The target is chorismate mutase from Methanomicrobiales, possibly a single domain of it, and the binder is a 122-residue nanobody. All structures here are modeled, and the effects on binding are estimates that no experiment has tested.

Target sequence: MTLQELRGEIEAVDREILRLFRARMDIAVRIAEEKAALGLPTRDSERAGTVLSGVGVQAEALGLDPDLVREIFSILIRMSEDLQDRKRG

Starting nanobody: QVQLAESGGGLVQAGGSLRLSCAASGRTSSLKIMGWFRQAPGKERDFVAGIIISNGITYYADSVKGRFTITRDNYKNTLYLQMDSLKPEDTAVYYCKGTTYDRRSGTFDDVWGQGTLVTVSS

Backbone model:
């Protein structure tokens, strides 16, 4: 397999990753609507820690660096919280 | 601080079983994840199994799935690895790992035991 073909394959994977980011953001909006109905705050540091713990172990099981994966998911959580704030206000 | 101490390693025939223990002491309430890793001679340290303390969900490397079982004793703060159907390829130093989370700083920190040798003879 050529380098050009491999680059095409990784670009296809990147597009799927971006689609999953959009899907995650859409779910975050639905969660924000539910939180508002229940009177709950947007941010929950305990929940964030639980999510980051879970993705860290899963990263290890997949042979990925858990610190870097947690950094990625921290950014995803921040994106979700910022979107939720904009939708509620 | 958390300290981890492994025990239970030794020499065993292929097809045999061993159970490893990892006793956690110190500030154990900060532990969120515990797990086992192993390092064969000349290789990198590889994930074996992990458990999320809050909900008991477990994860296994494909190479050990169905043969190894990770469990935890809540009273003793002790992690176990039951290793069945052992193969020569399982020969390694086995390390216990604990991961702590500090909610104030948002940081994860790893703690390692000193390791216990498992030798599986054919």

Numbering runs sequentially along each chain, and substitutions are always in the nanobody. The starting design lies against a helical face of the target. Its Ile33 in CDR1 and Ile52 and Tyr59 in CDR2 gather around target Val57, while framework Phe37 and Phe47 rest on target Glu60. In CDR3, Lys97 and Arg103 form salt bridges with target Glu60 and Glu46, respectively, and Tyr101 and Phe108 add packing. Each variant is built on and compared with the incumbent, the best design so far.

Q: What follows from threonine in place of Ile52, glycine in place of Tyr101 and tyrosine in place of Phe108? The old residues touch, respectively, target Val57, Gly49, and the patch formed by Leu52, Ser53 and Arg70.

A: The combination is predicted to weaken binding, and no reliable pose emerges. Lost nonpolar packing may contribute, but no single substitution can be blamed.

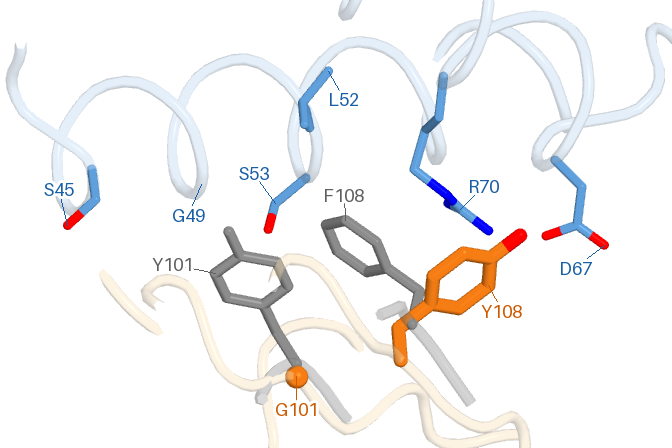
Tyrosine in place of Phe108 and glycine in place of Tyr101, overlaid on the earlier pose near target Gly49, Leu52 and Arg70, with old side chains gray, new ones orange and target residues blue. Each close-up shows one of several predicted models, with close polar atoms joined by dashes; the text follows the consensus of the predictions, so the two can differ.

Q: Consider threonine in place of Tyr59, asparagine in place of Arg103 and glutamate in place of Phe108. Tyr59 lies on target Val57 and Gln58, Arg103 pairs with target Glu46, and Phe108 covers the target's Leu52 patch. How does this variant fare?

A: The calculation disfavors it and cannot place it with confidence. Removing aromatic rings and a salt-bridge partner together plausibly costs too much.

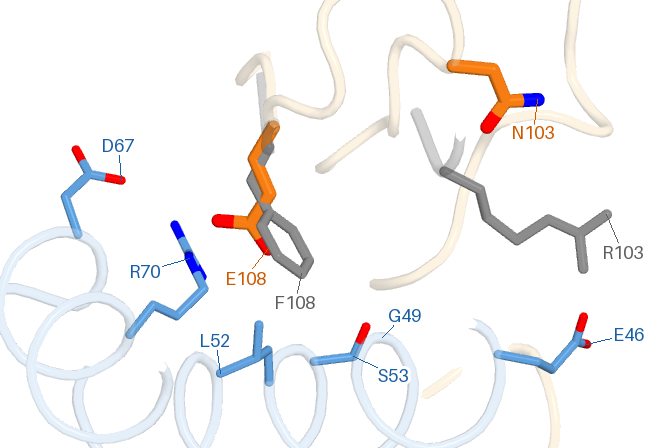
Glutamate in place of Phe108 and asparagine in place of Arg103, overlaid on the earlier pose near target Glu46, Leu52 and Arg70.

Q: What about isoleucine in place of Tyr101, which rests on target Gly49?

A: This is predicted to impair binding, leaving the pose uncertain. Glycine exposes the helix backbone, which a flat ring may cover better than a branched chain.

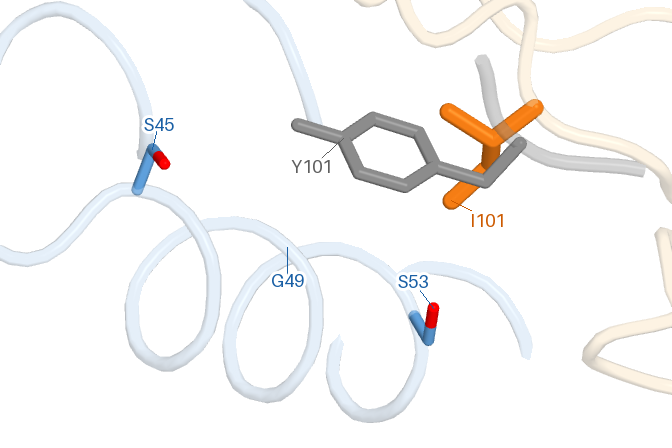
Isoleucine in place of Tyr101, overlaid on the earlier pose near target Gly49.

Q: Phe108 contacts target Leu52, Ser53 and Arg70. What does tryptophan in its place do?

A: It is predicted to strengthen binding greatly, and this variant becomes the incumbent. Trp108 packs against target Leu52 and Arg70, probably offering a broader surface to the leucine and the arginine's long side chain. Elsewhere, the nanobody's Phe47 reaches target Val57, its Ile52 meets target Ser53, and its Ser54 hydrogen-bonds to target Thr50. The gain comes despite losing the salt bridge to target Glu46.

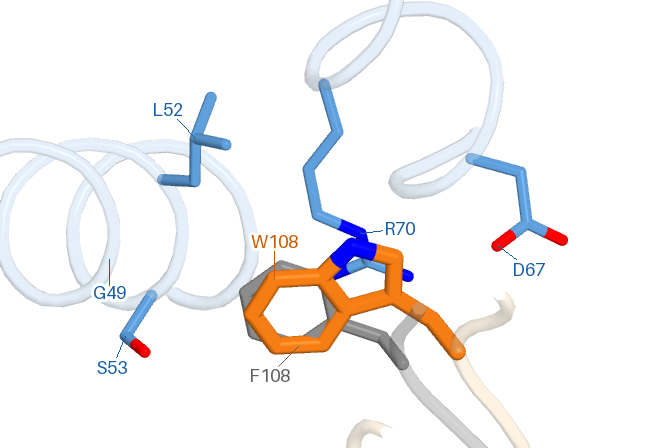
Tryptophan in place of Phe108, beside target Leu52, Ser53 and Arg70.

Q: Thr99 in CDR3 has no consistent contact with the target. What happens with valine in its place?

A: The substitution is predicted to be strongly deleterious, with no dependable pose. Contacts do not explain this, though the threonine hydroxyl may help shape the loop.

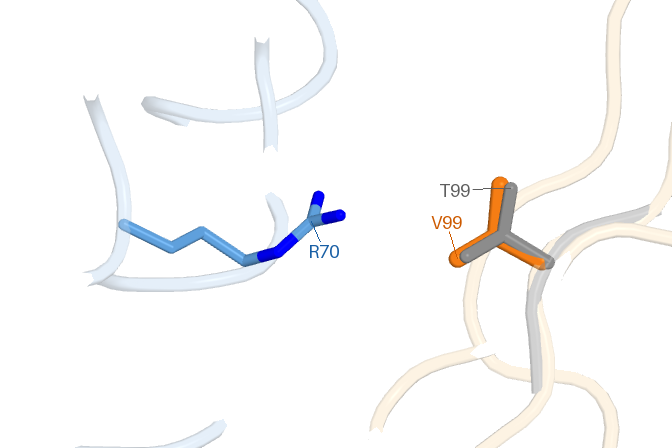
Valine in place of Thr99, overlaid on the earlier pose near target Arg70.

Q: And glycine in place of Asn55, a CDR2 residue that only grazes target Thr50?

A: Binding is predicted to weaken sharply, and the pose becomes uncertain. So light a contact hardly accounts for that; glycine may make the loop too flexible.

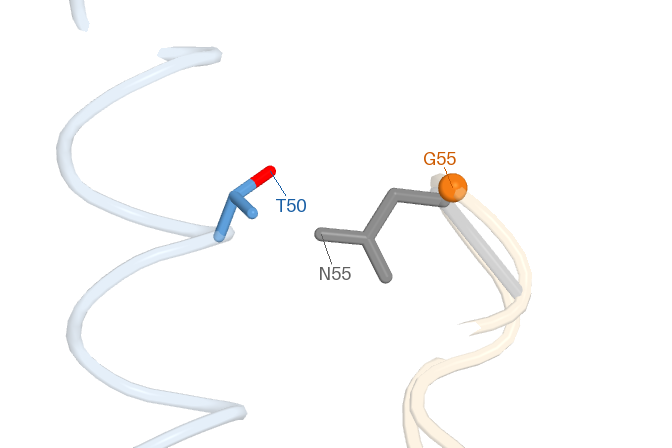
Glycine in place of Asn55, overlaid on the earlier pose near target Thr50.

Q: Ile52 now lies against target Ser53 and Gly54. How does glutamine in its place compare?

A: It is predicted to be about neutral, so the incumbent stays. Gln52 keeps that packing and hydrogen-bonds to target Ser53 and the backbone of target Thr50, while Trp108 reaches target Ser53. However, the nanobody's Ser54 loses its hydrogen bond and Phe47 leaves target Val57. Gains and losses appear to cancel.

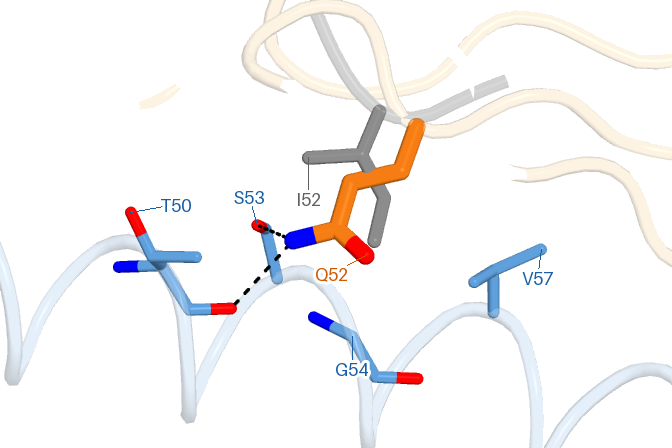
Glutamine in place of Ile52, beside target Thr50, Ser53 and Gly54.

Q: What comes of arginine in place of Lys32, valine in place of Ile52 and arginine in place of Gly106? Lys32 brushes target Ser53, Ile52 sits on target Ser53 and Gly54, and Gly106 has no lasting contact.

A: Together they are predicted to improve binding, and all are carried into the new incumbent. Val52 retains the packing on target Ser53, Arg32 still only brushes it, and Arg106 finds no steady partner. These contacts neither explain the gain nor single out its source.

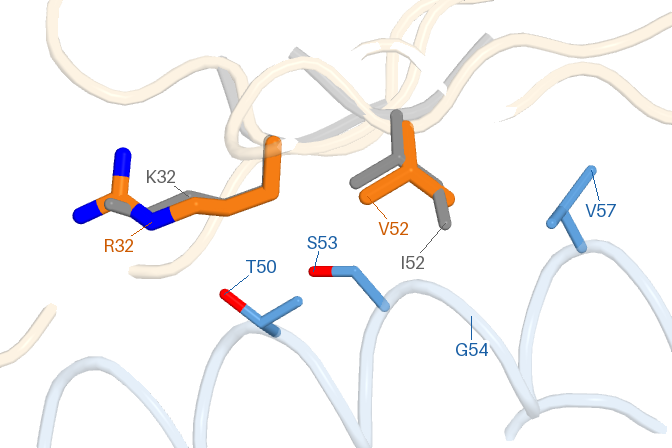
Valine in place of Ile52 and arginine in place of Lys32, near target Ser53 and Gly54.

Q: Trp108 rests on target Leu52 and Arg70. What is the effect of histidine in its place?

A: The calculation strongly disfavors it. His108 keeps those contacts and both touches and hydrogen-bonds to target Ser53, but the pose shifts. The nanobody's Arg32 pairs with target Glu46, and its Tyr101 bonds to the backbone of target Ser45 and Gly49, while its Val52 and Ser54 lose their hold on target Ser53 and Thr50. New polar contacts apparently cannot replace the large ring.

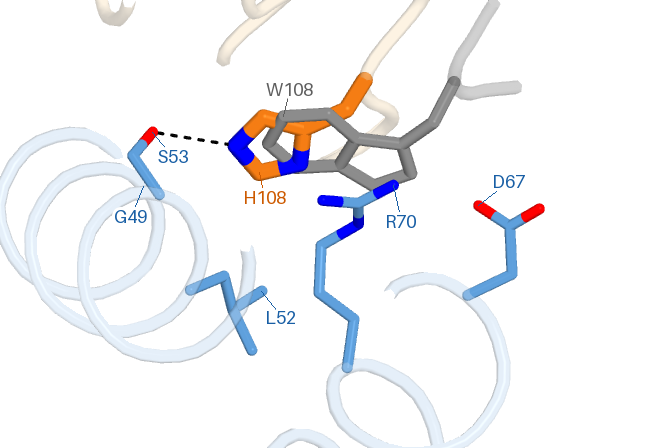
Histidine in place of Trp108, beside target Leu52, Ser53 and Arg70.

Q: How does proline fare in place of Ser54, which hydrogen-bonds to target Thr50?

A: It is predicted to impair binding. Pro54 makes only glancing contact with that threonine; it cannot donate a hydrogen bond and may also constrain the loop.

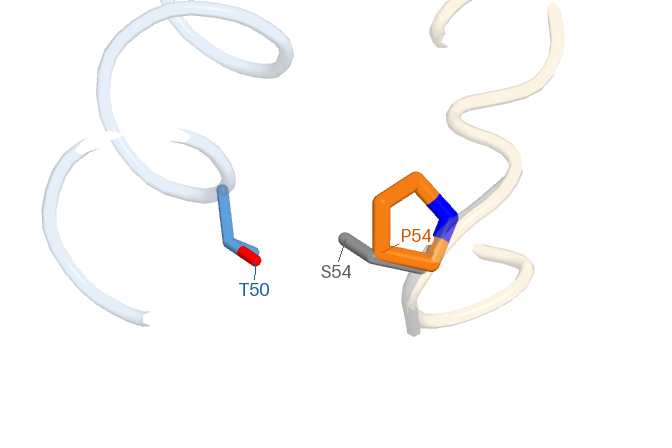
Proline in place of Ser54, beside target Thr50.

Q: Tyr59 packs against target Val57 and Gln58 and now also hydrogen-bonds to the latter. What does phenylalanine in its place do?

A: It is predicted to weaken binding substantially. The packing survives but the hydrogen bond is gone, which points to the tyrosine hydroxyl as important.

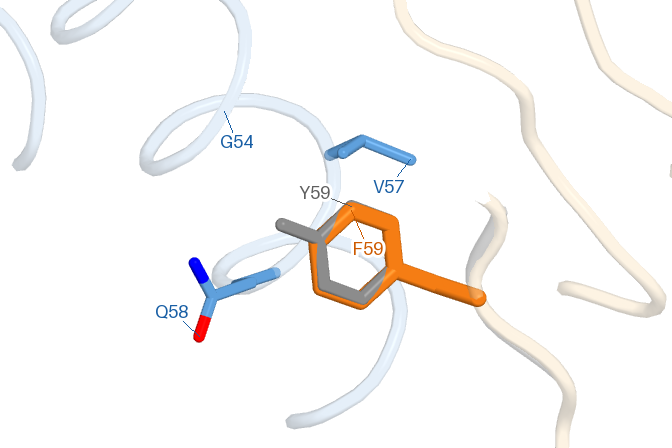
Phenylalanine in place of Tyr59, beside target Val57 and Gln58.

Q: What about arginine in place of Trp108, the residue on target Leu52 and Arg70?

A: This is predicted to be highly deleterious, and no credible pose is found. Arginine gives up the aromatic surface and may be repelled by target Arg70.

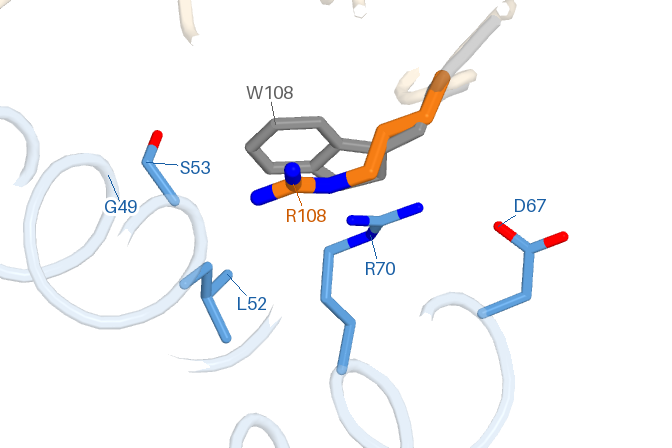
Arginine in place of Trp108, overlaid on the earlier pose near target Leu52 and Arg70.

Q: And arginine in place of Val52, which contacts target Ser53?

A: Binding is predicted to weaken greatly, with the placement left in doubt. Since glutamine was tolerated here, length or charge is a likelier problem than polarity itself.

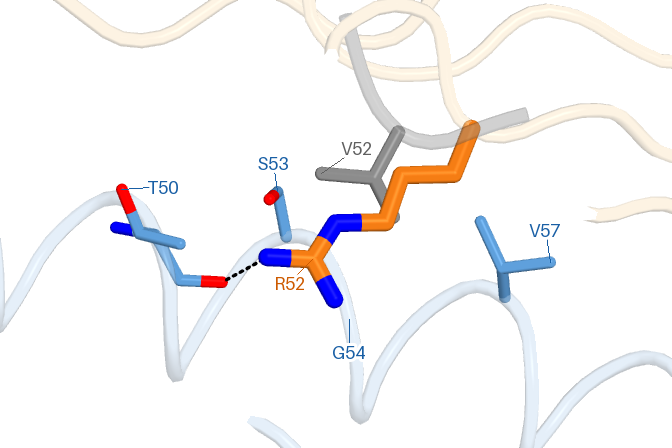
Arginine in place of Val52, near target Thr50, Ser53 and Val57.

Q: What follows from histidine in place of Ser54, the hydrogen-bonding partner of target Thr50?

A: The variant is disfavored by the calculation, although His54 still bonds to that threonine. The bond alone is evidently not enough, and serine's small size may matter too.

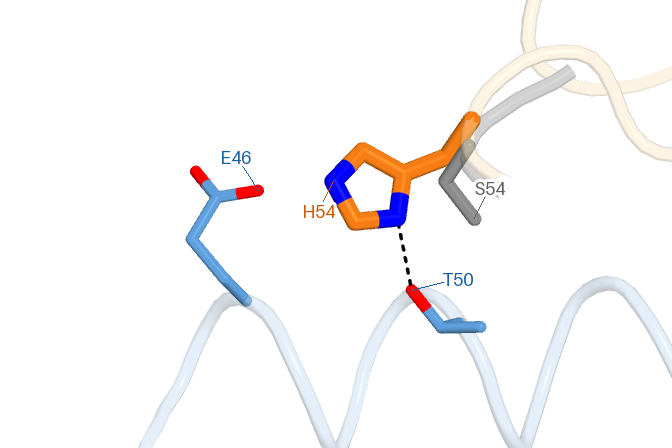
Histidine in place of Ser54, near target Glu46 and Thr50.

Q: Gly50 in CDR2 lightly touches target Val57. What happens with isoleucine in its place?

A: It is predicted to impair binding severely, and no trustworthy pose results. There is probably too little room beside the target valine for a branched side chain.

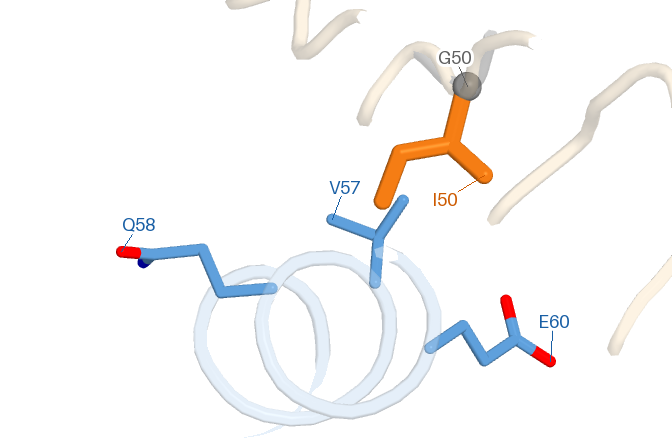
Isoleucine in place of Gly50, overlaid on the earlier pose near target Val57.

Q: Consider alanine in place of Gly50, isoleucine in place of Val52 and histidine in place of Tyr59. The old residues, in order, skim target Val57, touch target Ser53, and cover target Val57 and Gln58 while bonding to Gln58. What is the result?

A: The set is predicted to be deleterious. Ala50 packs against target Val57 and Ile52 extends to target Gly54, while His59 keeps the packing without the hydrogen bond. That loss echoes the phenylalanine variant, though it is not isolated here.

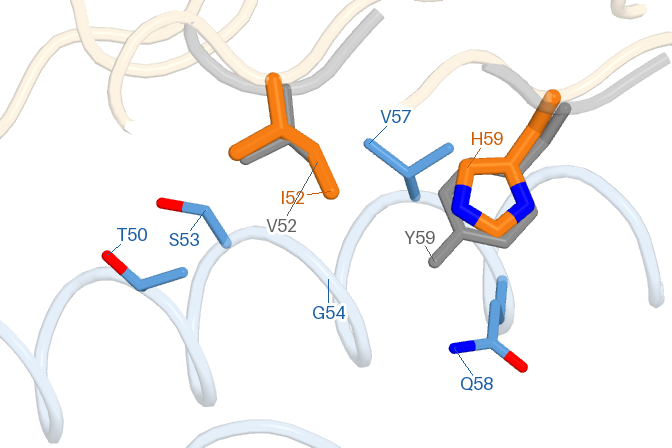
Histidine in place of Tyr59 and isoleucine in place of Val52, near target Ser53, Val57 and Gln58.

Q: Ile33 packs against target Ser53 and Val57. How does alanine in its place fare?

A: It is predicted to be beneficial and joins the incumbent. Ala33 only just reaches target Val57, but the nanobody's Val52 now packs there. Less bulk may let the neighboring loop settle onto the helix.

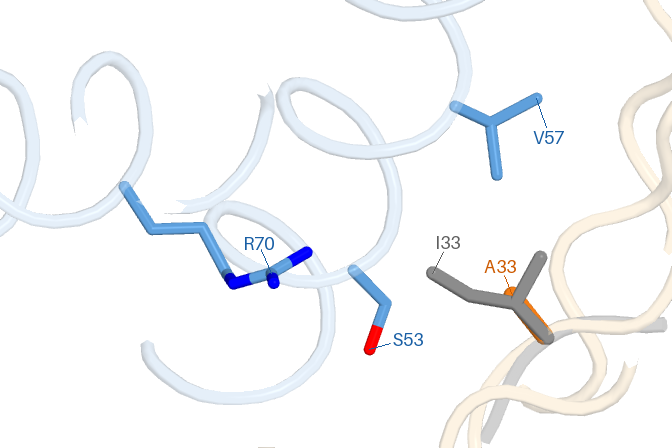
Alanine in place of Ile33, near target Ser53 and Val57.

Q: What comes of glutamine in place of Arg32, proline in place of Gly50 and phenylalanine in place of Trp108? Arg32 grazes target Ser53, Gly50 grazes target Val57, and Trp108 now spans target Leu52, Ser53 and Arg70.

A: The calculation heavily disfavors this combination. Each new residue packs at its predecessor's site, and the nanobody's Tyr59, Tyr101 and Arg103 gain contacts with target Ala61, Gly49 and Ser45, respectively. Yet framework Phe37 and Phe47 leave target Glu60, and Phe47 also leaves target Val57. That lost packing and the smaller ring may both contribute.

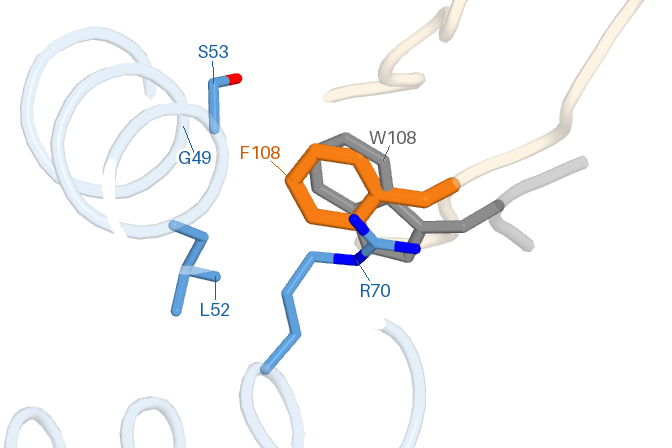
Phenylalanine in place of Trp108, beside target Leu52, Ser53 and Arg70.

Q: What about asparagine in place of Arg32, leucine in place of Val52 and proline in place of Trp108? Arg32 skims target Ser53, Val52 lies on target Ser53 and Val57, and Trp108 covers the target's Leu52 patch.

A: These are predicted to weaken binding greatly, and the pose cannot be established. Losing tryptophan is a likely cause given the earlier variants, but the others may share the blame.

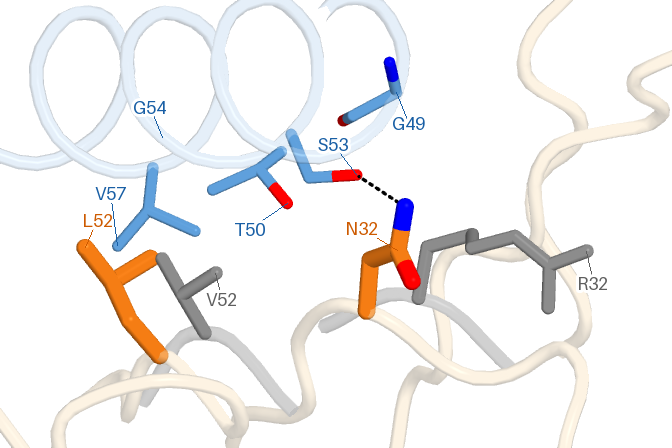
Leucine in place of Val52 and asparagine in place of Arg32, overlaid on the earlier pose near target Ser53 and Val57.

The best design overall carries Arg32, Ala33, Val52, Arg106 and Trp108. It is predicted to bind far better than the start, with a moderately confident modeled interface.

Final nanobody: QVQLAESGGGLVQAGGSLRLSCAASGRTSSLRAMGWFRQAPGKERDFVAGIVISNGITYYADSVKGRFTITRDNYKNTLYLQMDSLKPEDTAVYYCKGTTYDRRSRTWDDVWGQGTLVTVSS

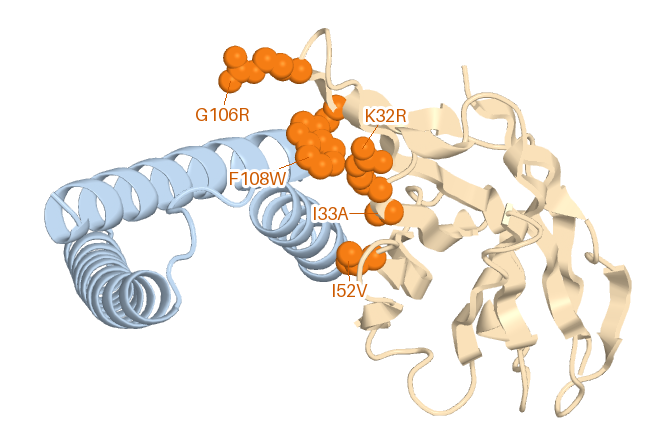
The whole final complex, with the target pale blue, the nanobody pale orange and side chains that differ from the start as orange spheres.

Against this target, the predictions favor a large aromatic, tryptophan, at nanobody position 108, covering target Leu52, Ser53 and Arg70. They favor Tyr59 with its hydrogen bond to target Gln58, and a small polar Ser54 facing target Thr50. Around target Val57 they prefer compact nanobody residues: Ala33, Gly50 and a modest side chain such as valine at 52. Framework Phe37 and Phe47 and the Lys97 salt bridge hold target Glu60, although none was varied. Neither was the nanobody's Asp110, which sits near that like-charged glutamate.

The predictions argue against arginine at nanobody positions 52 or 108, a smaller ring at 108, isoleucine at 50 and removing the hydroxyl at 59. They also favor keeping the nanobody's Asn55, Thr99 and Tyr101, however limited their contacts appear.